Substitutions in a nanobody against a redoxin domain-containing protein

Target, a redoxin domain-containing protein from Actinomycetes: IRGLHCPVCRKQLSELDKRLTDLREAGVGRVVAVSMESAERSAQLVEQWHLDNLPVAHGLSEEAARDWGLHLSHAIKDGEPDVFNEPGMFVLDQDGTLFWSSVASMPFGRPAVDDLIAGLRFVQKHDYPARGAA

Starting nanobody, numbered sequentially along the chain: QVQLVESGGRLVQTGGSLRLSCAASGDTSSIYGMGWFRQAPGKEREFVAAILVSLGITYYADSVAGRFTISRDNAKNTVALQMNSLKPEDTAIYYCAANKYIRPGRYYKYWGQGTQVTVSS

Co-folded model of the target and the binder:
């Protein structure tokens, strides 16, 4: 996620926090949100957004964000960090290999939680393989 | 190219402990995951443990959970596998593996030569 300055991230994580049981039933054993935010701002984020169930990690390095294929942005207004990552979603298999990714350059256009859950159920039911390997 | 070299395999008694090490060299940039696999004689290679190197998130096969710990040393591009409470069924050649560039459906591409672990009764 982008960080404390992002209301779209707030909406997404608030919904995920409420849907963790649905994700577990669709085959997802662990969910974590990650940002480049400091420990202090990440704690404020968890408190202000009332993320009682969703684990939130902080301190994602610029190098790690680039290695995961995330886009980075510079601040365009005073409320933004000097540099931060744009959104990405990564679904990994039980051996740590990437199964499904969605990376955006904008705060908008993220996978809807209902679409993610429906897709995961389809994958589980049909033993659908990872795509995008070419 | 990435080269992986395992070390630390030896004979140990049931209930004993052993630490394996894997050093990565070459073009180690963009490695996102490193892991350990094992293969016993006459069996297929099976997953043991993995770590997402930049995030520190770990994965374990059910058969080793609670007994084995994977860890990373950023300064040396090294991952380690601490194996405790060893059992005869842990006897296998242990392989280090790595995956570069985050891409869906890509299995571990880089593999070491393996190190033999033997657990006697």
């Amino acid at each position: 996620i982008r960080g404390l300055h992002c209301p779209v991230c707030r909406k997404q994580l608030s919904e995920l926090d409420k849907r963790l049981t649905d994700l577990r039933e669709a085959g997802v054993g662990r969910v974590v949100a990650v940002s480049m935010e400091s420990a202090e701002r990440s704690a404020q984020l968890v408190e202000q957004w009332h993320l009682d169930n969703l684990p939130v990690a902080h301190g994602l390095s610029e190098e790690a964000a680039r290695d995961w294929g995330l886009h980075l942005s510079h601040a365009i207004k005073d409320g933004e960090p000097d540099v931060f990552n744009e959104p990405g979603m990564f679904v990994l298999d039980q051996d740590g290999t990437l199964f499904w990714s969605s990376v955006a350059s904008m705060p908008f256009g993220r996978p809807a939680v209902d679409d993610l859950i429906a897709g995961l159920r389809f994958v589980q039911k049909h033993d659908y393989p990872a795509r995008g390997a070419a | 190219q990435v080269q992986l070299v395992e070390s630390g395999g030896r004979l140990v008694q049931t209930g004993g402990s052993l630490r394996l090490s894997c050093a990565a060299s070459g073009d180690t940039s963009s490695i996102y995951g490193m892991g350990w696999f094992r293969q016993a004689p006459g069996k297929e290679r099976e997953f043991v443990a993995a770590i997402l190197v930049s995030l520190g998130i770990t994965y374990y096969a059910d058969s080793v959970a609670g007994r084995f710990t994977i860890s990373r040393d950023n300064a040396k591009n090294t991952v380690a596998l601490q194996m405790n409470s060893l059992k005869p069924e842990d006897t296998a050649i242990y392989y280090c593996a790595a995956n570069k560039y985050i891409r869906p459906g890509r299995y571990y591409k880089y593999w070491g030569q393996g190190t033999q672990v033997t657990v006697s009764s």

All structures and effects described here came from computational prediction, and none was confirmed by experiment.

1. Leu52Phe, in CDR2, ranked far lower than the starting design, which remained the baseline. The leucine had rested against the target's helical Trp68 and strand residue Leu92, whereas the mutant could not be placed reliably on the target. Both side chains are hydrophobic, so the likely difficulty was fitting a larger, rigid ring into this space.

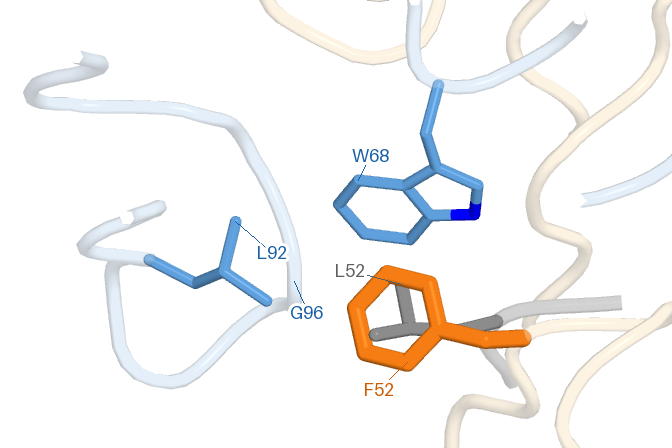
Leu52Phe beside target Trp68, Leu92 and Gly96, with the old side chain gray, the new one orange and the target's residues blue. Dashes in these pictures mark polar contacts in a single prediction; the text follows the consensus of the predictions, so the two can differ.

2. Arg106Ser, in CDR3, was predicted to be neutral and was not kept. The arginine had hydrogen-bonded to the backbone of target Ala133, while serine only grazed target Thr97. The binder's Arg103 also lost its bond to the backbone of target Ala134. These links to the target's tail apparently added little.

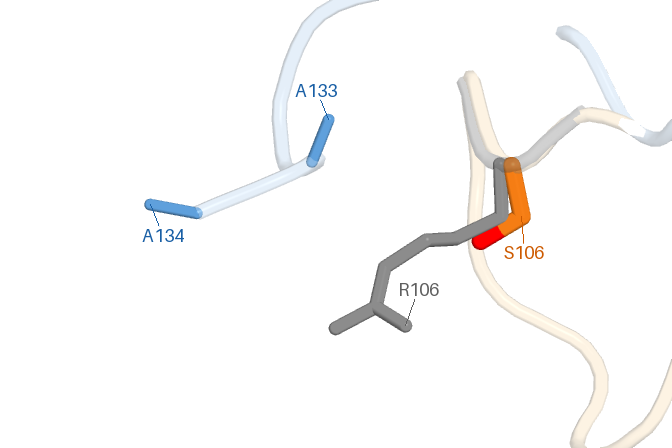
Arg106Ser with target Ala133 and Ala134.

3. Tyr108His, also in CDR3, underperformed the baseline in silico. Tyrosine had lain against target Thr97 and hydrogen-bonded to the backbone of target Asp95, but histidine made no lasting contact. The binder's Phe47 and Tyr59 lost contacts with the same loop, and new ones from Tyr32, Phe37 and Leu55 did not compensate. A smaller, more polar ring probably covered the loop less well.

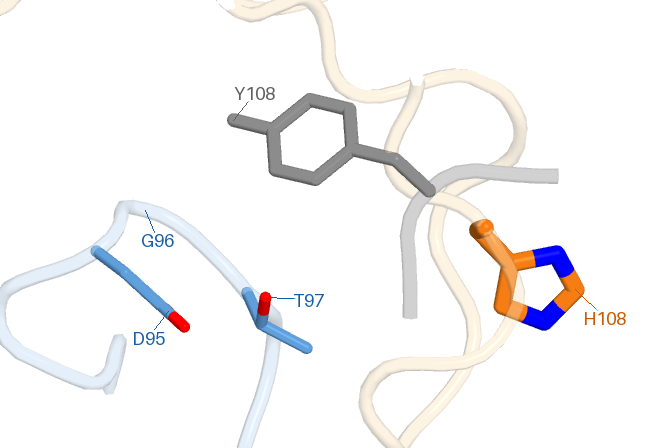
Tyr108His with target Asp95, Gly96 and Thr97.

4. Tyr108Ala was predicted to be strongly deleterious, and the baseline stood. Cutting the side chain back to a methyl group removed the ring that had met target Thr97, and no dependable binding mode emerged. Together with the histidine result, this suggested a need for a large ring here.

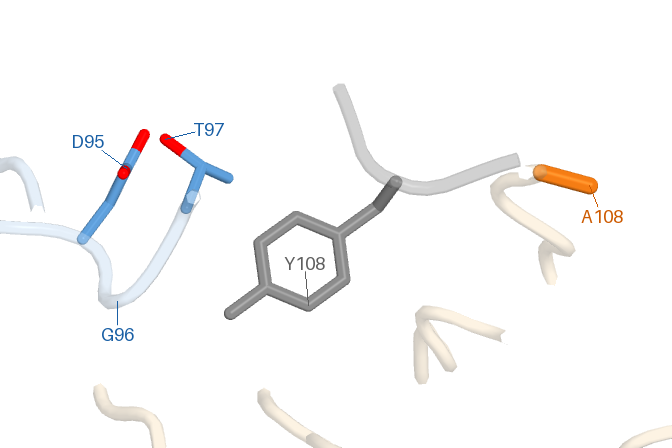
Tyr108Ala laid onto the earlier design's pose, with target Asp95, Gly96 and Thr97.

5. The mutant combining Leu52Tyr, Tyr59Lys and Ile102His ranked far below the baseline, and its placement was uncertain. Besides Leu52, it altered CDR2's Tyr59, which had touched target Arg30, Gln94 and Gly96, and CDR3's Ile102, which had sat against target Trp68, Phe90 and Leu98. Adding polarity at these largely hydrophobic contacts was a plausible cause, as was bulk at position 52, but no substitution could be singled out.

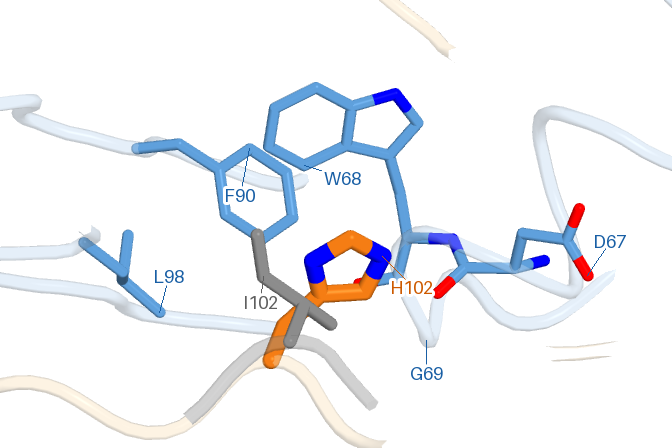
Ile102His with target Asp67, Trp68, Gly69, Phe90 and Leu98.

6. Tyr32Phe, Leu52Ser and Leu55Asp together underperformed by a wide margin and were discarded. CDR1's Tyr32 had only brushed the target, while both CDR2 leucines had leaned on target Trp68. The mutant yielded no trustworthy complex. Serine and aspartate would be poor partners for a broad indole ring, although the three effects could not be separated.

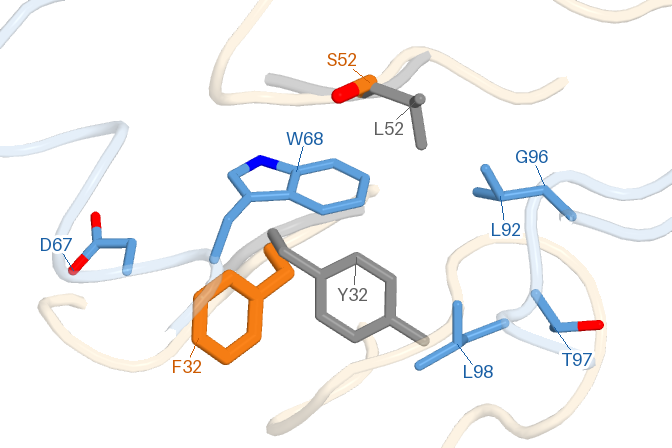
Tyr32Phe and Leu52Ser laid onto the earlier design's pose, with target Asp67, Trp68, Leu92, Gly96, Thr97 and Leu98.

7. Gly33Leu, in CDR1, ranked higher and became the baseline. Glycine had made no consistent contact, whereas leucine reached target Gly96 and Thr97. The binder's Tyr108 also settled against target Asp95, though Ile102 lost touch with target Phe90. The leucine probably filled an empty space beside the loop, where the target's own glycine left room for a close approach.

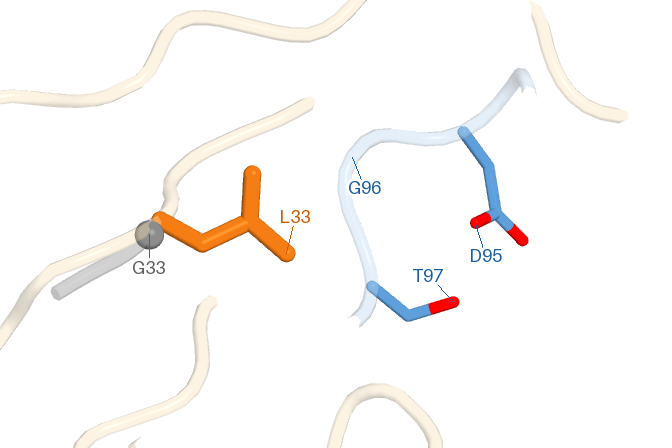
Gly33Leu with target Asp95, Gly96 and Thr97.

8. Leu52Arg ranked far lower than the new baseline and was dropped. It replaced a hydrophobic contact with target Trp68 with a long, charged side chain, and the position of the nanobody became uncertain. Arginine can stack against tryptophan, but this site seemed to favor a compact nonpolar group.

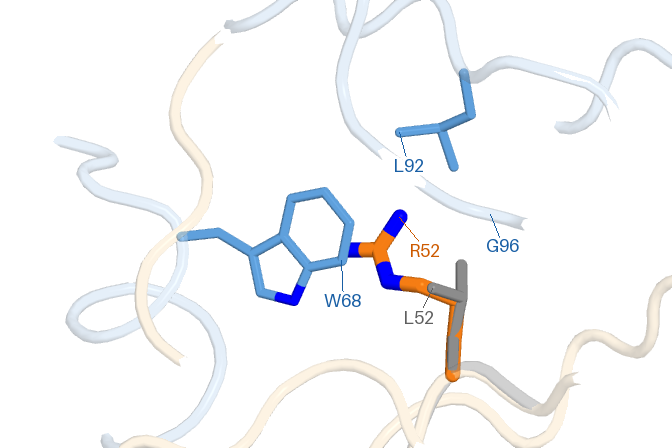
Leu52Arg laid onto the earlier design's pose, with target Trp68, Leu92 and Gly96.

9. Arg106Gly left the ranking essentially unchanged and was not adopted. The hydrogen bond to target Ala133 disappeared, glycine only skimmed target Thr97 and Leu98, and the binder's Tyr32 lost contact with target Trp68. As with serine, the arginine appeared dispensable, perhaps because a bond to a chain end competes poorly with water.

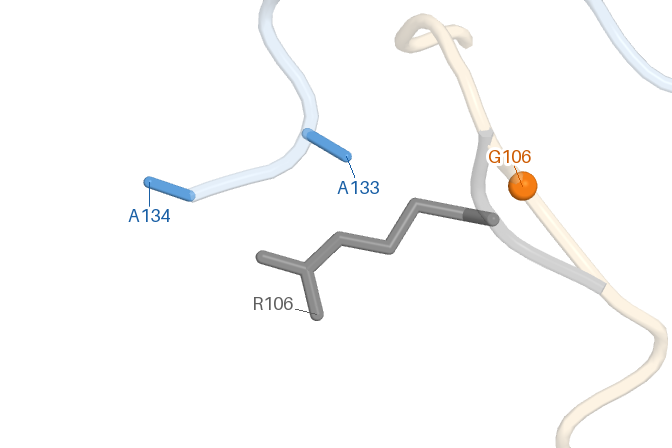
Arg106Gly with target Ala133 and Ala134.

10. Combining Leu52Phe, Tyr59His and Tyr108Arg was predicted to be highly deleterious, so the baseline held. The original residues had covered target Trp68 and much of the stretch from Leu92 to Thr97, and their replacements gave no reliable arrangement. Leu52Phe alone had already caused a large drop, so this mutant said little about the other two substitutions.

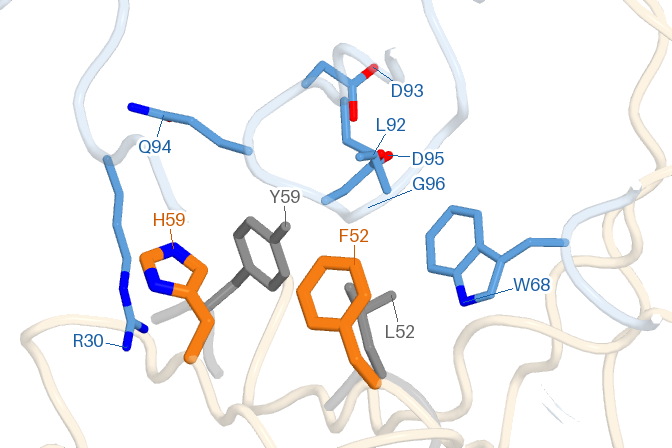
Tyr59His and Leu52Phe with target Arg30, Trp68 and Leu92 through Gly96.

11. Tyr32Arg underperformed in silico and was set aside. The tyrosine had by now come to rest against target Trp68, while arginine instead lay against the neighboring Asp67 and formed a salt bridge with it. Charged groups must shed water to pair up, and this pairing apparently did not repay the loss of the aromatic contact.

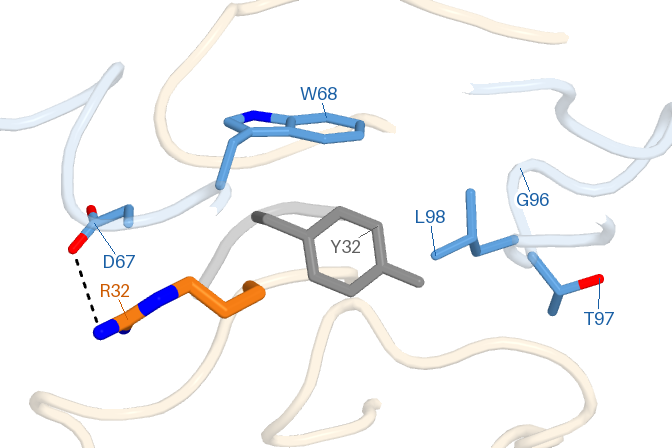
Tyr32Arg with target Asp67, Trp68, Gly96, Thr97 and Leu98.

12. Tyr59Phe outperformed the baseline in silico and was carried forward alongside Leu33. Both rings touched target Leu92, Gln94 and Gly96, so the contacts did not explain the gain. One possibility was that the tyrosine hydroxyl had been partly buried without a hydrogen-bonding partner, a cost that phenylalanine would avoid.

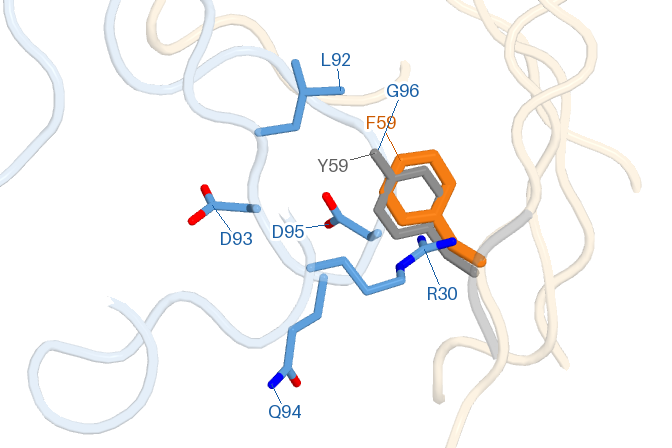
Tyr59Phe with target Arg30 and Leu92 through Gly96.

13. Pro104Arg, in CDR3, ranked about level with the baseline, and proline was retained. Proline had touched target Leu98, whereas arginine found no stable partner. The binder's Arg106 took up contact with that leucine and hydrogen-bonded to the backbone of target Arg131, which may have offset the loss.

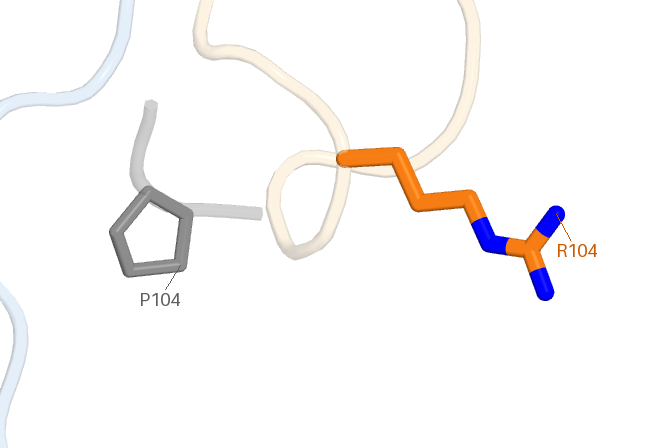
Pro104Arg, with the old binder laid onto the new pose and no target residue near enough to be drawn.

14. Ala50Leu, in CDR2, ranked much lower and was rejected. Alanine had just reached target Asp95, and leucine pressed against it. However, the binder's Phe59 lost target Gln94 and Gly96 and met Arg30 instead, while Leu55 picked up target Leu60. The added bulk seemed to crowd the loop and displace a useful ring, so gaining a contact did not mean gaining a better fit.

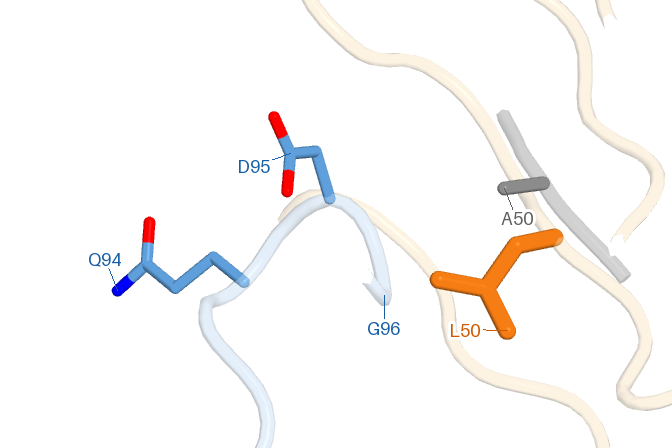
Ala50Leu with target Gln94, Asp95 and Gly96.

15. Ser54Leu, Asn99Leu and Tyr107Lys were together predicted to be beneficial, and all three entered the baseline. In CDR2, Ser54 had only grazed target Ala64, whereas leucine lay along the helix against Glu63, Ala64 and Asp67. In CDR3, Leu99 lightly touched target Thr97 where asparagine had made no regular contact, and Lys107 gave up tyrosine's slight contact with that residue. The binder's Ile102 shifted from target Leu98 to Asp67. Leu54 was the most visible addition, plausibly covering the nonpolar stems of the acidic side chains, but its contribution was never isolated.

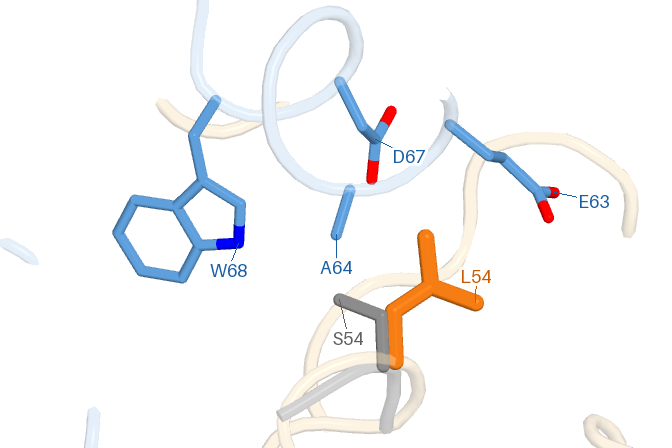
Ser54Leu with target Glu63, Ala64, Asp67 and Trp68.

16. The CDR2 mutant carrying Leu55Tyr, Thr58Trp and Phe59Ser ranked below this baseline and went no further. Tyr55 met target Val34 and Leu60 instead of Trp68. Trp58 kept the backbone hydrogen bond to target Arg30, covered target Leu92 and Gly96, and bonded to the backbone of Asp93 and Gln94. Ser59 traded the ring's contacts for a bond to the target Gln94 backbone. Although other contacts appeared, the binder's Leu54 lost target Asp67, and framework Lys76 lost a salt bridge with target Glu63. The new hydrogen bonds may not have made up for a looser hold on the helix, but no single substitution could be blamed.

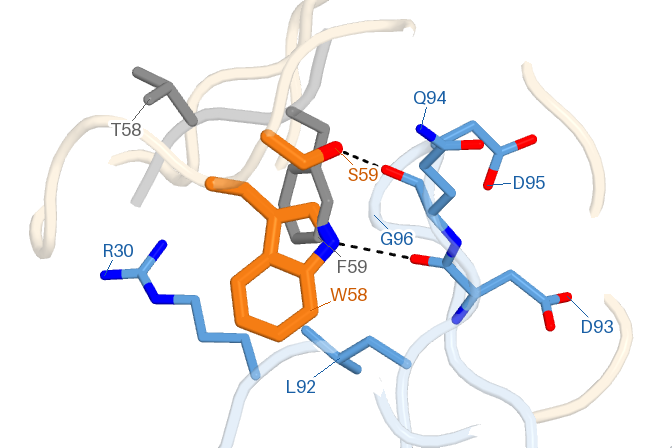
Thr58Trp and Phe59Ser with target Arg30 and Leu92 through Gly96.

17. Tyr32Lys was predicted to be deleterious, leaving the baseline in place. Like arginine, lysine exchanged the contact with target Trp68 for a salt bridge with target Asp67. The binder's Lys107 gained a salt bridge with target Asp93, Lys76 lost its own with Glu63, and Ile102 moved back from Asp67 to Leu98. Both basic substitutions suggested that the ring at position 32 was worth more than the charge pair.

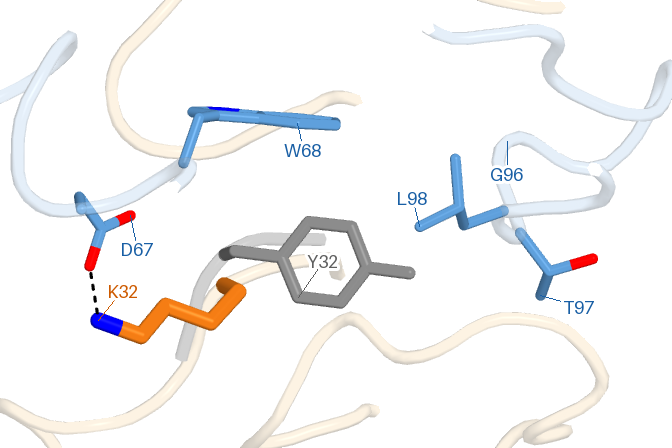
Tyr32Lys with target Asp67, Trp68, Gly96, Thr97 and Leu98.

18. Tyr108Phe performed on a par with the baseline in silico, and tyrosine stayed. Phenylalanine still lay against target Asp95 and Thr97 but could not hydrogen-bond to the Asp95 backbone. The binder's Tyr32 gained a bond to the target Leu98 backbone, and Phe59 reached target Asp95. Set beside the histidine and alanine mutants, this implied that the six-membered ring mattered more than its hydroxyl.

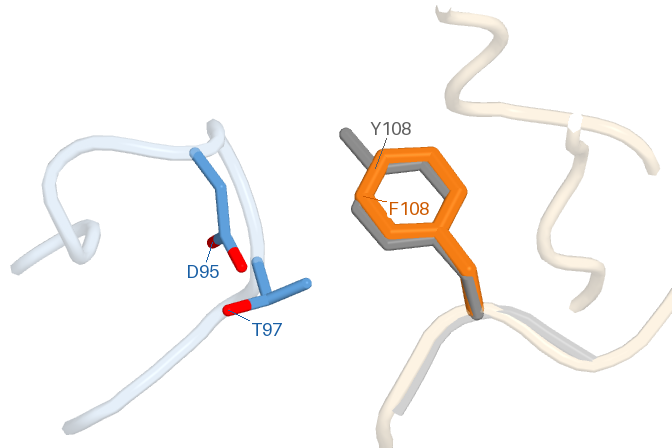
Tyr108Phe with target Asp95 and Thr97.

The best design was mutant 15, which carried Gly33Leu, Ser54Leu, Tyr59Phe, Asn99Leu and Tyr107Lys. It ranked far higher than the starting nanobody, and its interface was predicted with confidence.

Final sequence: QVQLVESGGRLVQTGGSLRLSCAASGDTSSIYLMGWFRQAPGKEREFVAAILVLLGITFYADSVAGRFTISRDNAKNTVALQMNSLKPEDTAIYYCAALKYIRPGRKYKYWGQGTQVTVSS

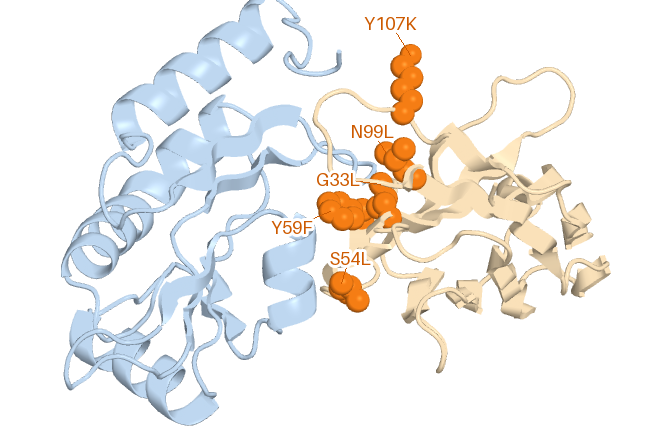
The whole final complex, with the target pale blue, the binder pale orange and the side chains that differ from the start shown as orange spheres.

The predictions favored a binder that covered two parts of this target with well-fitted, mostly nonpolar side chains. On the helix, target Trp68 was met by the binder's Tyr32, Leu52, Leu55 and Ile102, with Leu54 and Lys76 extending the interface to target Glu63. Position 52 appeared especially sensitive, since every mutant that replaced its leucine ranked far lower. Along target Leu92 to Leu98, the predictions favored leucine at binder position 33, phenylalanine at 59, tyrosine or phenylalanine at 108, and a small residue at 50. The binder's Phe47 also touched this loop, and backbone hydrogen bonds joined binder Thr58 to target Arg30 and binder Gly105 to target Leu98. Positions 104 and 106 tolerated the changes tried.

The changes to avoid, by these predictions, were bulk or charge at binder position 52, extra bulk at 50, a smaller side chain at 108, and a basic residue at 32, even one that formed a salt bridge with target Asp67.